# Fitting an antibody to a patch of loops, helices and charges

A surface that mixes charged side chains with proline-rich loop and exposed backbone poses two chemical problems at once. A binder must cover the nonpolar parts closely, and it must offer partners to the polar groups from which it strips water. Here an antibody Fv faced such a site on a bacterial pyridoxamine 5'-phosphate oxidase N-terminal domain-containing protein.

Target sequence: MAETPSTQQFEFLAKPNPSVMATLRKDGTPVTVATWYLLEGDRIRFNLDASRVRLQHLKRDPRVSLTVLADGDWYSHVSIQGRVVEIADDPELEGIDKISRHYTGNPYPVRDQPRVDVWISIDKVHGWGATAK

Starting design: VH: DVQLQESGPSLVKPSQTLSLTCSVTGDSSTILAWSWIRKFPGNRLEYMGYVLLQGSPYYNPSLKSRISITRDTSKNQYYLDLNSVTTEDTATYYCANGNLAYWGQGTLVTVSA VL: DIVLTQSPATLSVTPGNSVSLSCRASQSVKNELHWYQQKSHESPRLLIKAASERLSGIPSRFSGSGSGTDFTLSINSVETEDFGMYFCQQTYELPPTFGGGTKLEIK

Computed backbone of the complex, before any changes:
């Protein structure tokens, strides 16, 4: 179930901003990675190379934290706490292409790696700077 | 608002390298990809390639081996190099952002002996 | 590469009349088809993205329709500032490709 971002938070999340995703290792150690994301209605979509260790983290522990920042502005950002709600193979690369078009205007150029879509819920939202409230 | 402007030579000899610069001004903070497009005489458009903010490029296979698209983040400039040009490379060259919503004014480059 | 065929090559119209411009793809591009206008001595201008999504600031007399292989740009009640070249472009697969264009000119 989506917690509804404010209008300003929604508009910020809808832009192709840089983001950092946090996942948990088996022992609970948090790990972070810079990644693309896509706001889809009340969920956030990610797409991963199927070989990434991060996918194993997500299959074991559904807790995810995401921070989205404006490029060049450390004081405007939105933080999300969420949970994995769906994982699906992306054999036709439709998922990565959709995200790629959002960020670059073009489908993803690397075609020979298996990919996986992951969707998370938006459970909590916190904004700073221009996205506060 | 973002503004793009191409600069470089208007005349290049065959077999040389065509080198162009795209200078970007204004608020480009949400733009993560930069493209080069050319328009041949006769109104045919060709997408040449792009470079991501992180430096990864894509090149049209028709130009592979001859094309290089790079960037200098400190100058907010994006570069096109096209090697071994022929008269068939005569075109107006445009830089643009990733989804082609913002275009430079274009610069005509003629390849002639 | 996906070939986009635009027709007609030239379309003559009296201002106030409505027109439709065609773009046909050699294979399905789903809805990843975009329309550009280029007037004399100007850069291309994105009008419609994703087959039917008009960009902010584009007059409502412009509309796009179609999916798959057949796409149409419609201009209701053409105005004198609308004359120029119109190009379609697909971004369904790399390399992105453009159509050969339709010239819209005054009758």
């Amino acid at each position: 179930m989506a917690e509804t971002p404010s209008t300003q938070q929604f508009e910020f999340l809808a832009k192709p901003n840089p983001s950092v995703m946090a996942t948990l290792r088996k022992d609970g150690t948090p790990v972070t990675v810079a990644t693309w994301y896509l706001l889809e209605g009340d969920r956030i979509r990610f797409n991963l190379d199927a070989s990434r260790v991060r996918l194993q983290h997500l299959k074991r522990d559904p807790r995810v934290s995401l921070t989205v920042l404006a490029d060049g502005d450390w004081y405007s950002h939105v933080s999300i706490q969420g949970r994995v709600v769906e994982i699906a193979d992306d054999p036709e690369l439709e998922g990565i292409d959709k995200i790629s078009r959002h960020y670059t205007g073009n489908p993803y150029p690397v075609r020979d790696q298996p990919r996986v879509d992951v969707w998370i819920s938006i459970d909590k939202v916190h904004g700073w700077g221009a996205t506060a409230k | 608002d973002v503004q793009l402007q191409e600069s470089g030579p208007s005349l290049v000899k065959p077999s040389q390298t065509l080198s162009l610069t795209c200078s970007v001004t204004g608020d480009s903070s949400t733009i993560l990809a930069w493209s080069w497009i050319r328009k041949f005489p006769g109104n045919r458009l060709e997408y040449m390639g792009y470079v991501l903010l992180q430096g990864s490029p894509y090149y049209n296979p028709s130009l592979k081996s001859r094309i290089s698209i790079t960037r200098d983040t400190s100058k907010n400039q994006y570069y096109l190099d096209l090697n071994s040009v022929t008269t068939e490379d005569t075109a107006t060259y445009y830089c643009a952002n990733g989804n082609l919503a913002y275009w430079g004014q274009g610069t005509l480059v003629t390849v002639s002996a | 590469d996906i070939v986009l065929t635009q027709s007609p090559a030239t379309l003559s119209v009296t201002p106030g009349n409505s027109v439709s411009l065609s773009c046909r793809a050699s294979q399905s591009v789903k809805n990843e088809l975009h329309w550009y206008q280029q007037k004399s001595h100007e850069s291309p201008r994105l009008l419609i993205k994703a087959a039917s999504e008009r960009l902010s600031g584009i007059p409502s007399r412009f509309s796009g329709s179609g999916s798959g292989t057949d796409f149409t740009l419609s201009i209701n009640s053409v105005e004198t500032e609308d004359f120029g070249m119109y190009f379609c472009q697909q971004t369904y697969e790399l390399p992105p490709t453009f159509g050969g264009g339709t010239k819209l000119e005054i009758k």

Structures and outcomes alike came from computing and comparing predicted complexes, not from measurement. Numbering is sequential along each chain rather than by an antibody scheme. Binder residues are marked VH or VL, and all others are the target's.

In the starting model, VH lay against Tyr103, Thr104 and Asn106, while VL paired charges with Glu94 and Arg101 and covered Asn106, Pro107 and Pro109. Each round made substitutions in the parent, the best design up to that point.

## Round 1: VH tyrosine 50 to tryptophan, VH asparagine 99 to glutamine, VL proline 96 to glutamate

VH Tyr50 rested on Asn106, which VL Pro96 grazed, and VH Asn99 brushed Thr104 and Gly105. Modelling the three substitutions suggested essentially unchanged binding, and the parent was kept.

The tryptophan covered Asn106 and Pro109, the glutamine met Gly105, and the glutamate met Asn106, which VL Leu94 released. There appeared to be room for a larger aromatic ring at VH 50.

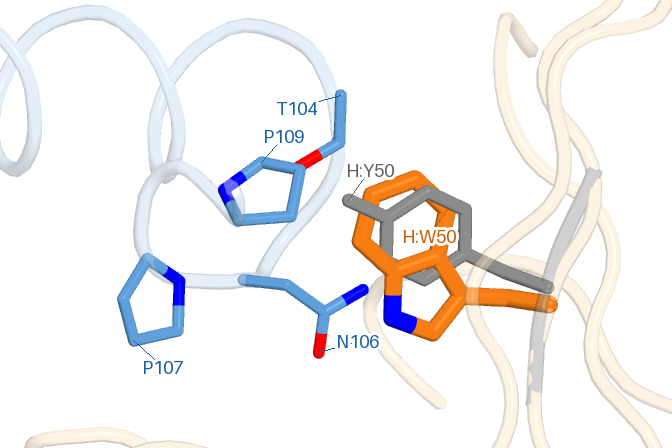
VH tyrosine 50 (gray) to tryptophan (orange), with target Thr104, Asn106, Pro107 and Pro109 in blue. Dashes in these pictures mark polar contacts in a single prediction; the description keeps to bonds found in a majority of the models.

## Round 2: VH tyrosine 50 to aspartate, VH glycine 98 to glutamate, VL tyrosine 92 to aspartate

VH Tyr50 covered Asn106, VH Gly98 skimmed Thr104 through Asn106, and the VL Tyr92 backbone hydrogen-bonded to Arg101. Compared with the parent, the variant showed a large loss of predicted affinity.

No reliable binding geometry emerged. Trading two rings and a glycine for three carboxylates may have sacrificed packing while raising the cost of shedding water.

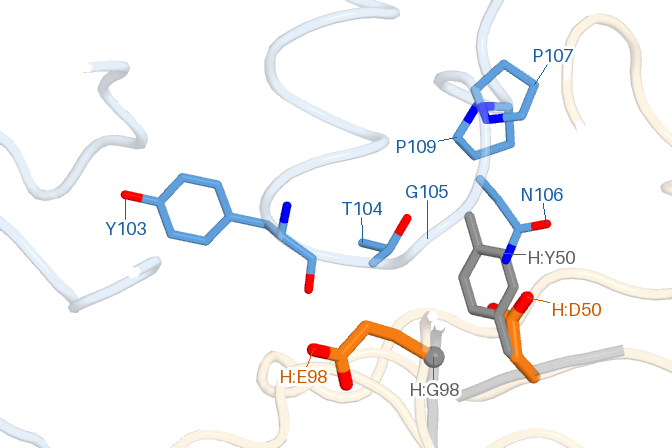
VH tyrosine 50 to aspartate and glycine 98 to glutamate, laid onto the parent's pose beside target Tyr103 through Pro107 and Pro109.

## Round 3: VH tyrosine 50 to threonine, VL threonine 91 to tyrosine, VL leucine 94 to valine

VH Tyr50 and VL Leu94 shared Asn106, the leucine also reaching Pro107 and Pro109, while the VL Thr91 backbone bonded to Arg101. Computed binding was far worse than the parent's.

The complex could not be placed with confidence. Two shortened side chains may have left gaps, or the new ring may have crowded Arg101.

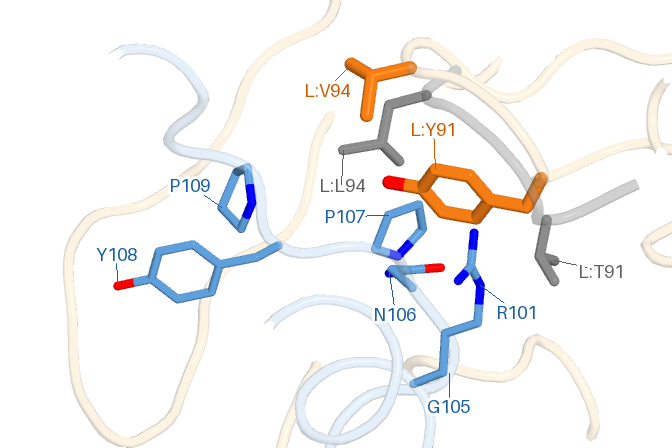
VL threonine 91 to tyrosine and leucine 94 to valine, with target Arg101 and Gly105 through Pro109.

## Round 4: VL proline 96 to threonine

VL Pro96 made only glancing contact with Asn106. The predicted outlook for binding was neutral, so the parent stood.

Threonine remained just as peripheral. Contacts appeared from VH Leu32 to Asn17, VH Tyr50 to Thr104 and VH Leu53 to Asp71, without evident benefit. The proline ring seemed dispensable.

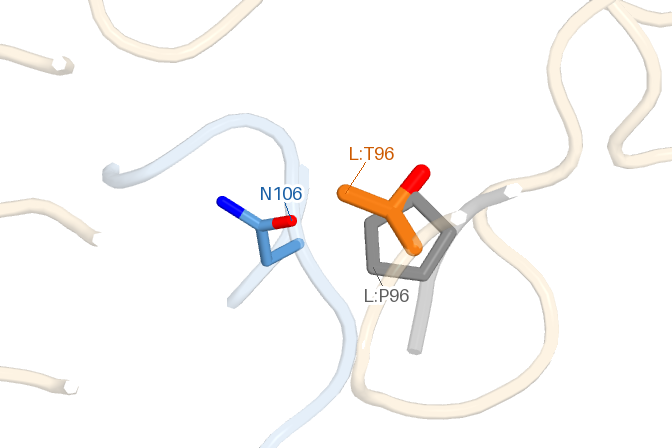
VL proline 96 to threonine, beside target Asn106.

## Round 5: VH serine 29 to leucine, VL tyrosine 92 to phenylalanine, VL leucine 94 to aspartate

VH Ser29 grazed Asp71, the VL Tyr92 backbone held Arg101, and VL Leu94 lay across Asn106, Pro107 and Pro109. With these substitutions, predicted binding fell steeply.

The new contacts were uncertain. A carboxylate facing two nonpolar proline rings was a plausible cause, though it was not tested alone.

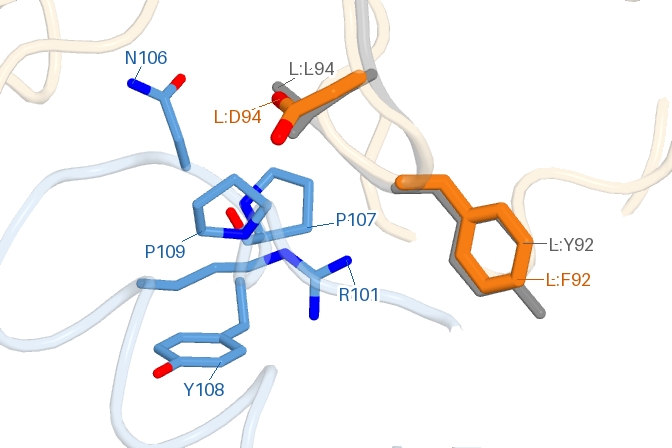
VL leucine 94 to aspartate and tyrosine 92 to phenylalanine, with target Arg101 and Asn106 through Pro109.

## Round 6: VL threonine 91 to glutamate

VL Thr91 engaged Arg101 through a backbone hydrogen bond. The substitution was predicted to leave the antibody far less able to bind.

The model settled on no dependable arrangement. An acid near an arginine can look attractive, but a backbone bond does not mean that the side chain points toward the partner. Glutamate was probably too long or too charged for this space.

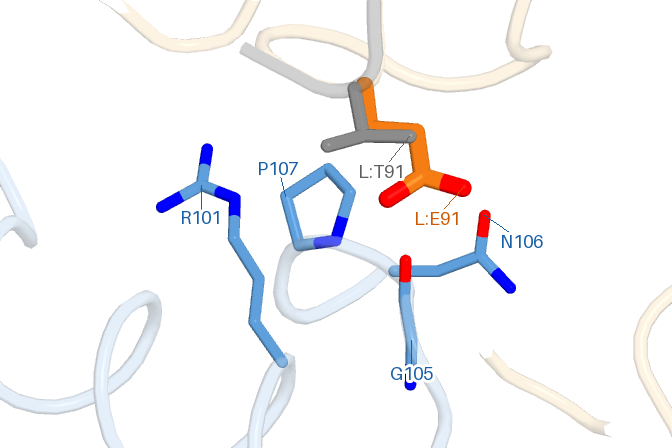
VL threonine 91 to glutamate, with target Arg101 and Gly105 through Pro107.

## Round 7: VH glycine 98 to asparagine, VL leucine 94 to phenylalanine

VH Gly98 lightly touched Thor104 through Asn106, and VL Leu94 covered Asn106 and the nearby prolines. Modelling the pair suggested poorer binding.

Without a trustworthy complex, the cause stayed open. Glycine permits close approaches and unusual backbone angles, which asparagine may have disturbed, but the phenylalanine could also have contributed.

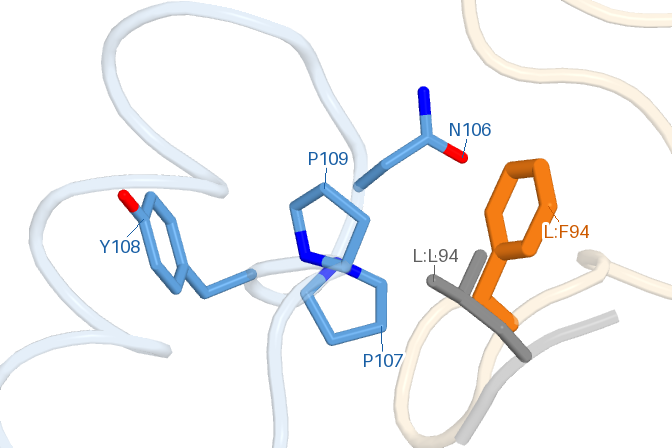
VL leucine 94 to phenylalanine, with target Asn106 through Pro109.

## Round 8: VH serine 29 to asparagine, VH tyrosine 50 to arginine, VL leucine 94 to lysine

VH Ser29 brushed Asp71, while VH Tyr50 and VL Leu94 both pressed against Asn106. Relative to the parent, the variant lost much of its predicted affinity.

Its position on the target was unresolved. Two flexible cations were probably poor replacements for the ring and hydrocarbon that had covered this loop.

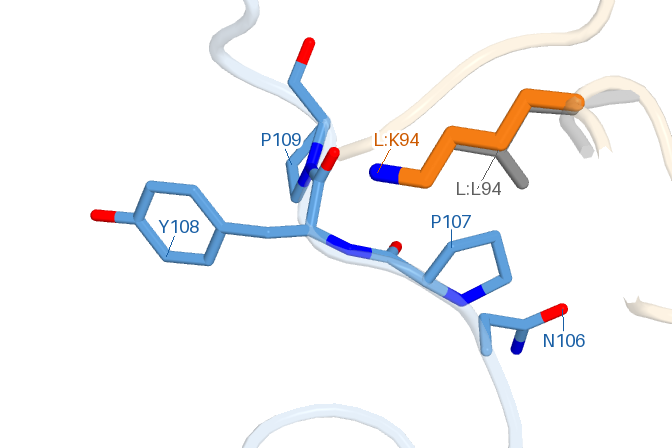
VL leucine 94 to lysine, laid onto the parent's pose beside target Asn106 through Pro109.

## Round 9: VH asparagine 99 to tyrosine

VH Asn99 scarcely reached Thr104 and Gly105. Computed binding was about equal to that of the parent, which was retained.

The tyrosine hydrogen-bonded to the backbones of Arg101 and His102, lay against His102, Thor104 and Gly105, and made a backbone-to-backbone bond with Thor104. VH Tyr50 bonded to the Pro107 backbone and joined VH Leu52 on Pro109, but VL Leu94 lost Asn106 and Pro109. The gains and losses may have cancelled.

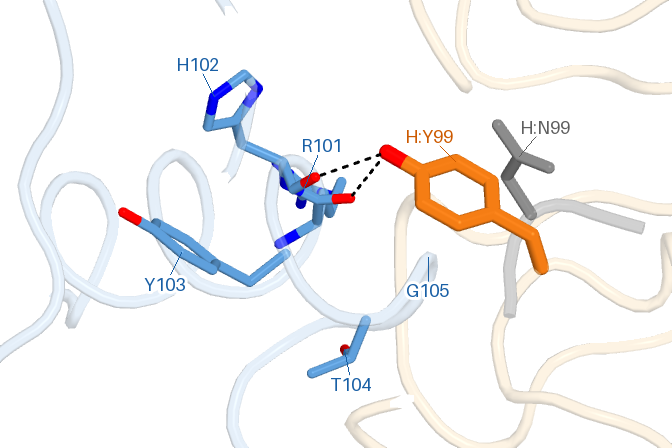
VH asparagine 99 to tyrosine, with target Arg101 through Gly105.

## Round 10: VH tyrosine 50 to histidine, VL lysine 30 to histidine, VL proline 96 to serine

VH Tyr50 sat on Asn106, VL Pro96 skirted it, and VL Lys30 formed a salt bridge with Glu94. The computed outlook was strongly negative.

No convincing complex formed. Histidine is mostly uncharged at neutral pH and smaller than tyrosine, so both the salt bridge and the ring contact may have suffered.

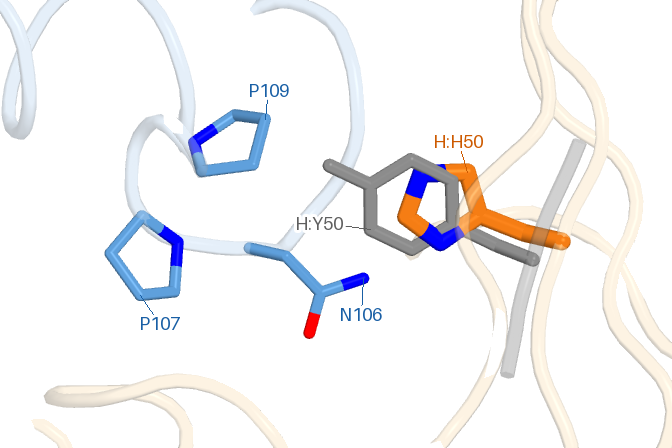
VH tyrosine 50 to histidine, with target Asn106, Pro107 and Pro109.

## Round 11: VH glutamine 54 to tyrosine, VH glycine 98 to leucine, VL glutamate 32 to methionine

VH Gln54 had no consistent target contact, VH Gly98 skimmed Thor104 through Asn106, and VL Glu32 lay against Arg101 in a salt bridge. Predicted binding dropped sharply.

The contacts could not be assigned. Added bulk at VH 98 and the loss of a polar partner for Arg101 were both reasonable suspects.

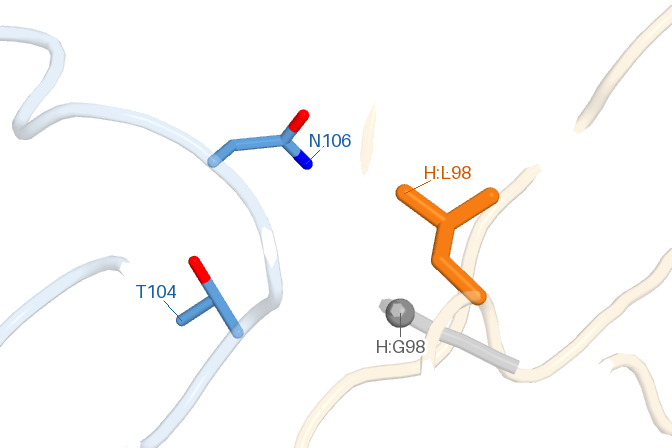
VH glycine 98 to leucine, with target Thr104 and Asn106.

## Round 12: VH leucine 32 to lysine

VH Leu32 leaned on Tyr103. The substitution was predicted to leave the antibody better able to bind, and this variant replaced the starting design as parent.

The lysine lay against Pro16 and formed a salt bridge with Asp71. It probably suited this mixed surface because its hydrocarbon stem could pack while its charged tip reached a previously unpaired acid.

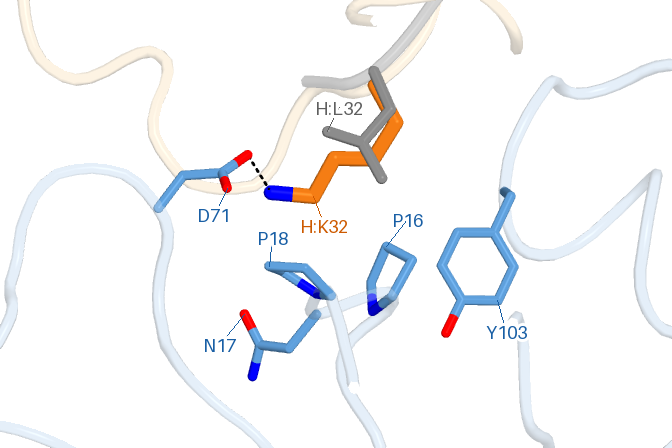
VH leucine 32 to lysine, with target Pro16 through Pro18, Asp71 and Tyr103.

## Round 13: VH threonine 30 to glycine, VL glutamate 93 to aspartate, VL leucine 94 to tryptophan

VH Thr30 grazed Lys15 and Pro16, VL Glu93 brushed Pro107, and VL Leu94 covered Asn106, Pro107 and Pro109. Modelling suggested better binding, and all three substitutions were carried forward.

The aspartate formed a salt bridge with Arg111, the tryptophan spanned Asn106 and Pro109, and the glycine just reached Asp71. VH Lys32 gained a hydrogen bond to the Pro16 backbone, VH Tyr50 met Pro109, and VH Leu52 moved from Thor104 to Trp36. The new charge pair and the broad ring against proline could each have helped, but their shares were not separated.

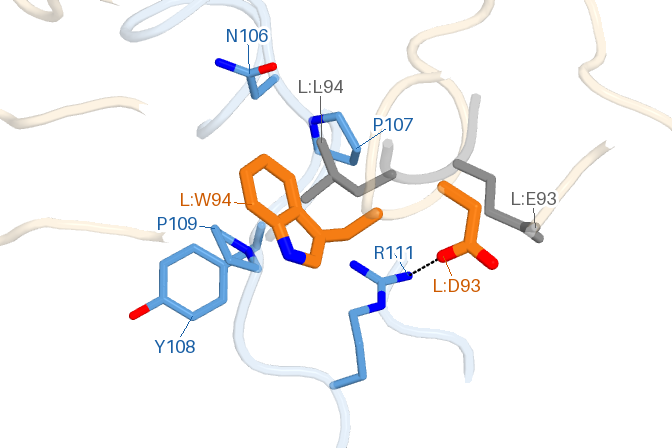
VL leucine 94 to tryptophan and glutamate 93 to aspartate, with target Asn106 through Pro109 and Arg111.

## Round 14: VH lysine 32 to proline, VL threonine 91 to serine

VH Lys32 engaged Pro16, Asp71 and Tyr103, and the VL Thr91 backbone held Arg101. Against the new parent, the variant showed a loss of predicted affinity and was set aside.

Serine kept the backbone bond. Proline touched Pro16 and Tyr103 but supplied neither the salt bridge nor the hydrogen bond of lysine, making it the likelier cause.

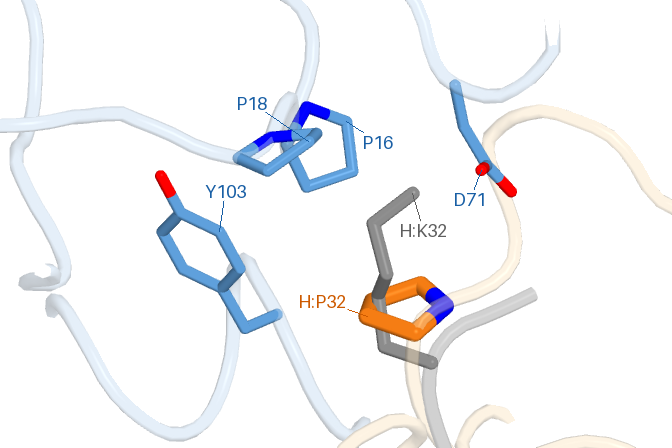
VH lysine 32 to proline, with target Pro16, Pro18, Asp71 and Tyr103.

## Round 15: VH serine 29 to threonine, VH tyrosine 50 to leucine, VL threonine 91 to serine

VH Ser29 now lacked a steady partner, VH Tyr50 spanned Thor104, Asn106 and Pro109, and VL Thr91 bonded to Arg101. Computed binding was far worse than the parent's.

The threonine grazed Asp71 and the serine preserved the Arg101 bond, but the leucine covered only Asn106. New backbone bonds from VH Gly98 to Asn106 and VH Asn99 to Thr104 did not compensate. Losing the ring's reach seemed the best explanation, although serine at VL 91, shared with the previous round, could not be cleared.

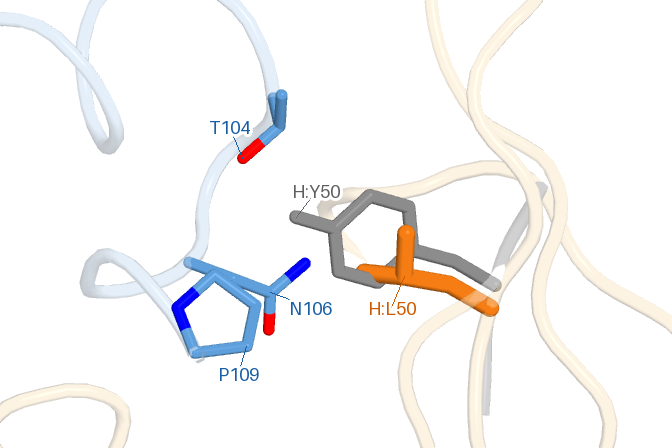
VH tyrosine 50 to leucine, with target Thr104, Asn106 and Pro109.

## Round 16: VL glutamate 32 to glutamine

VL Glu32 lay along Arg101 and paired with its charge. Predicted binding stayed about level, and the parent was kept.

Glutamine preserved the packing and replaced the salt bridge with a hydrogen bond. Shape and polar contact apparently mattered more here than formal charge.

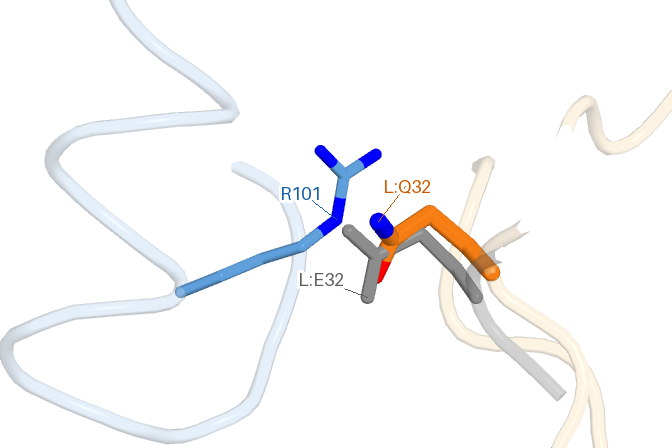
VL glutamate 32 to glutamine, beside target Arg101.

## Round 17: VH asparagine 99 to lysine, VL threonine 91 to valine

VH Asn99 brushed Thor104 and Gly105, and the VL Thr91 backbone bonded to Arg101. The pair was predicted to leave the antibody better able to bind, and both substitutions were kept.

The lysine hydrogen-bonded to the His102 backbone, while valine, similar in shape to threonine, retained the Arg101 bond. Tyrosine at VH 99 had reached the same backbone without benefit in an earlier parent, so that bond alone seemed an incomplete explanation. A positive charge near the carbonyls at a helix end, or a less polar VL 91, may have mattered.

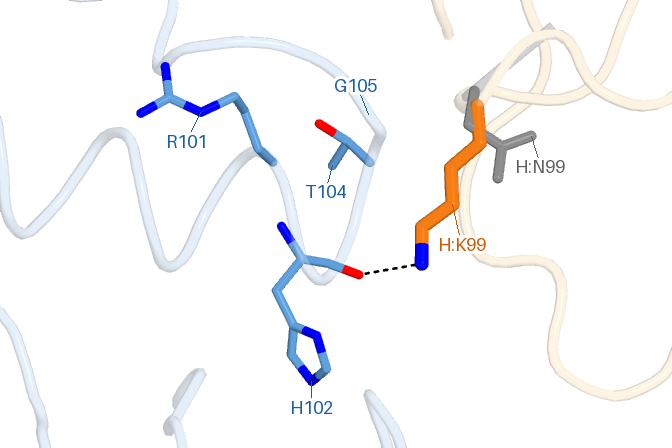
VH asparagine 99 to lysine, with target Arg101, His102, Thr104 and Gly105.

## The resulting design and what the site favored

The round 17 variant was the best overall, with far better predicted binding than the start and a confidently modelled interface. It carried VH Gly30, Lys32 and Lys99, together with VL Val91, Asp93 and Trp94.

Final design: VH: DVQLQESGPSLVKPSQTLSLTCSVTGDSSGIKAWSWIRKFPGNRLEYMGYVLLQGSPYYNPSLKSRISITRDTSKNQYYLDLNSVTTEDTATYYCANGKLAYWGQGTLVTVSA VL: DIVLTQSPATLSVTPGNSVSLSCRASQSVKNELHWYQQKSHESPRLLIKAASERLSGIPSRFSGSGSGTDFTLSINSVETEDFGMYFCQQVYDWPPTFGGGTKLEIK

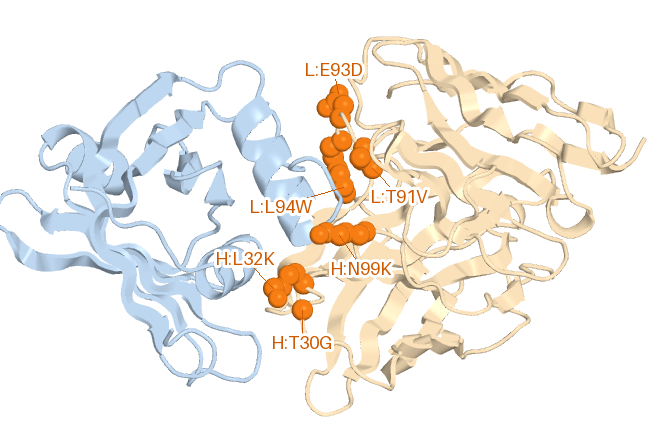
The whole final complex, with the target pale blue, the binder pale orange and side chains that differ from the start as orange spheres.

The predictions favored broad aromatic cover for the target's loop from Thor104 to Pro109. VH Tyr50 and VL Trp94 supplied it, supported by VH Tyr47 on Asn106, VH Tyr58 on Pro109 and VH Ala33 on Thor104, with VH Leu52 on Trp36 alongside.

Around that core they favored matched polar partners. Lysine at VH 32, facing Asp71, was the only gain traced to a single substitution. VL Lys30 paired with Glu94, VL Asp93 with Arg111, and VH Lys99 with the His102 backbone. Arg101 was held by the backbones of VL 91 and VL 92 and by either glutamate or glutamine at VL 32, with compact valine or threonine preferred at VL 91.

The clearest thing to avoid was glutamate at VL 91. On the weaker evidence of combined substitutions, the predictions also disfavored replacing VH Gly98, putting smaller or charged residues at VH 50 or VL 94, and removing the lysines that faced Asp71 and Glu94.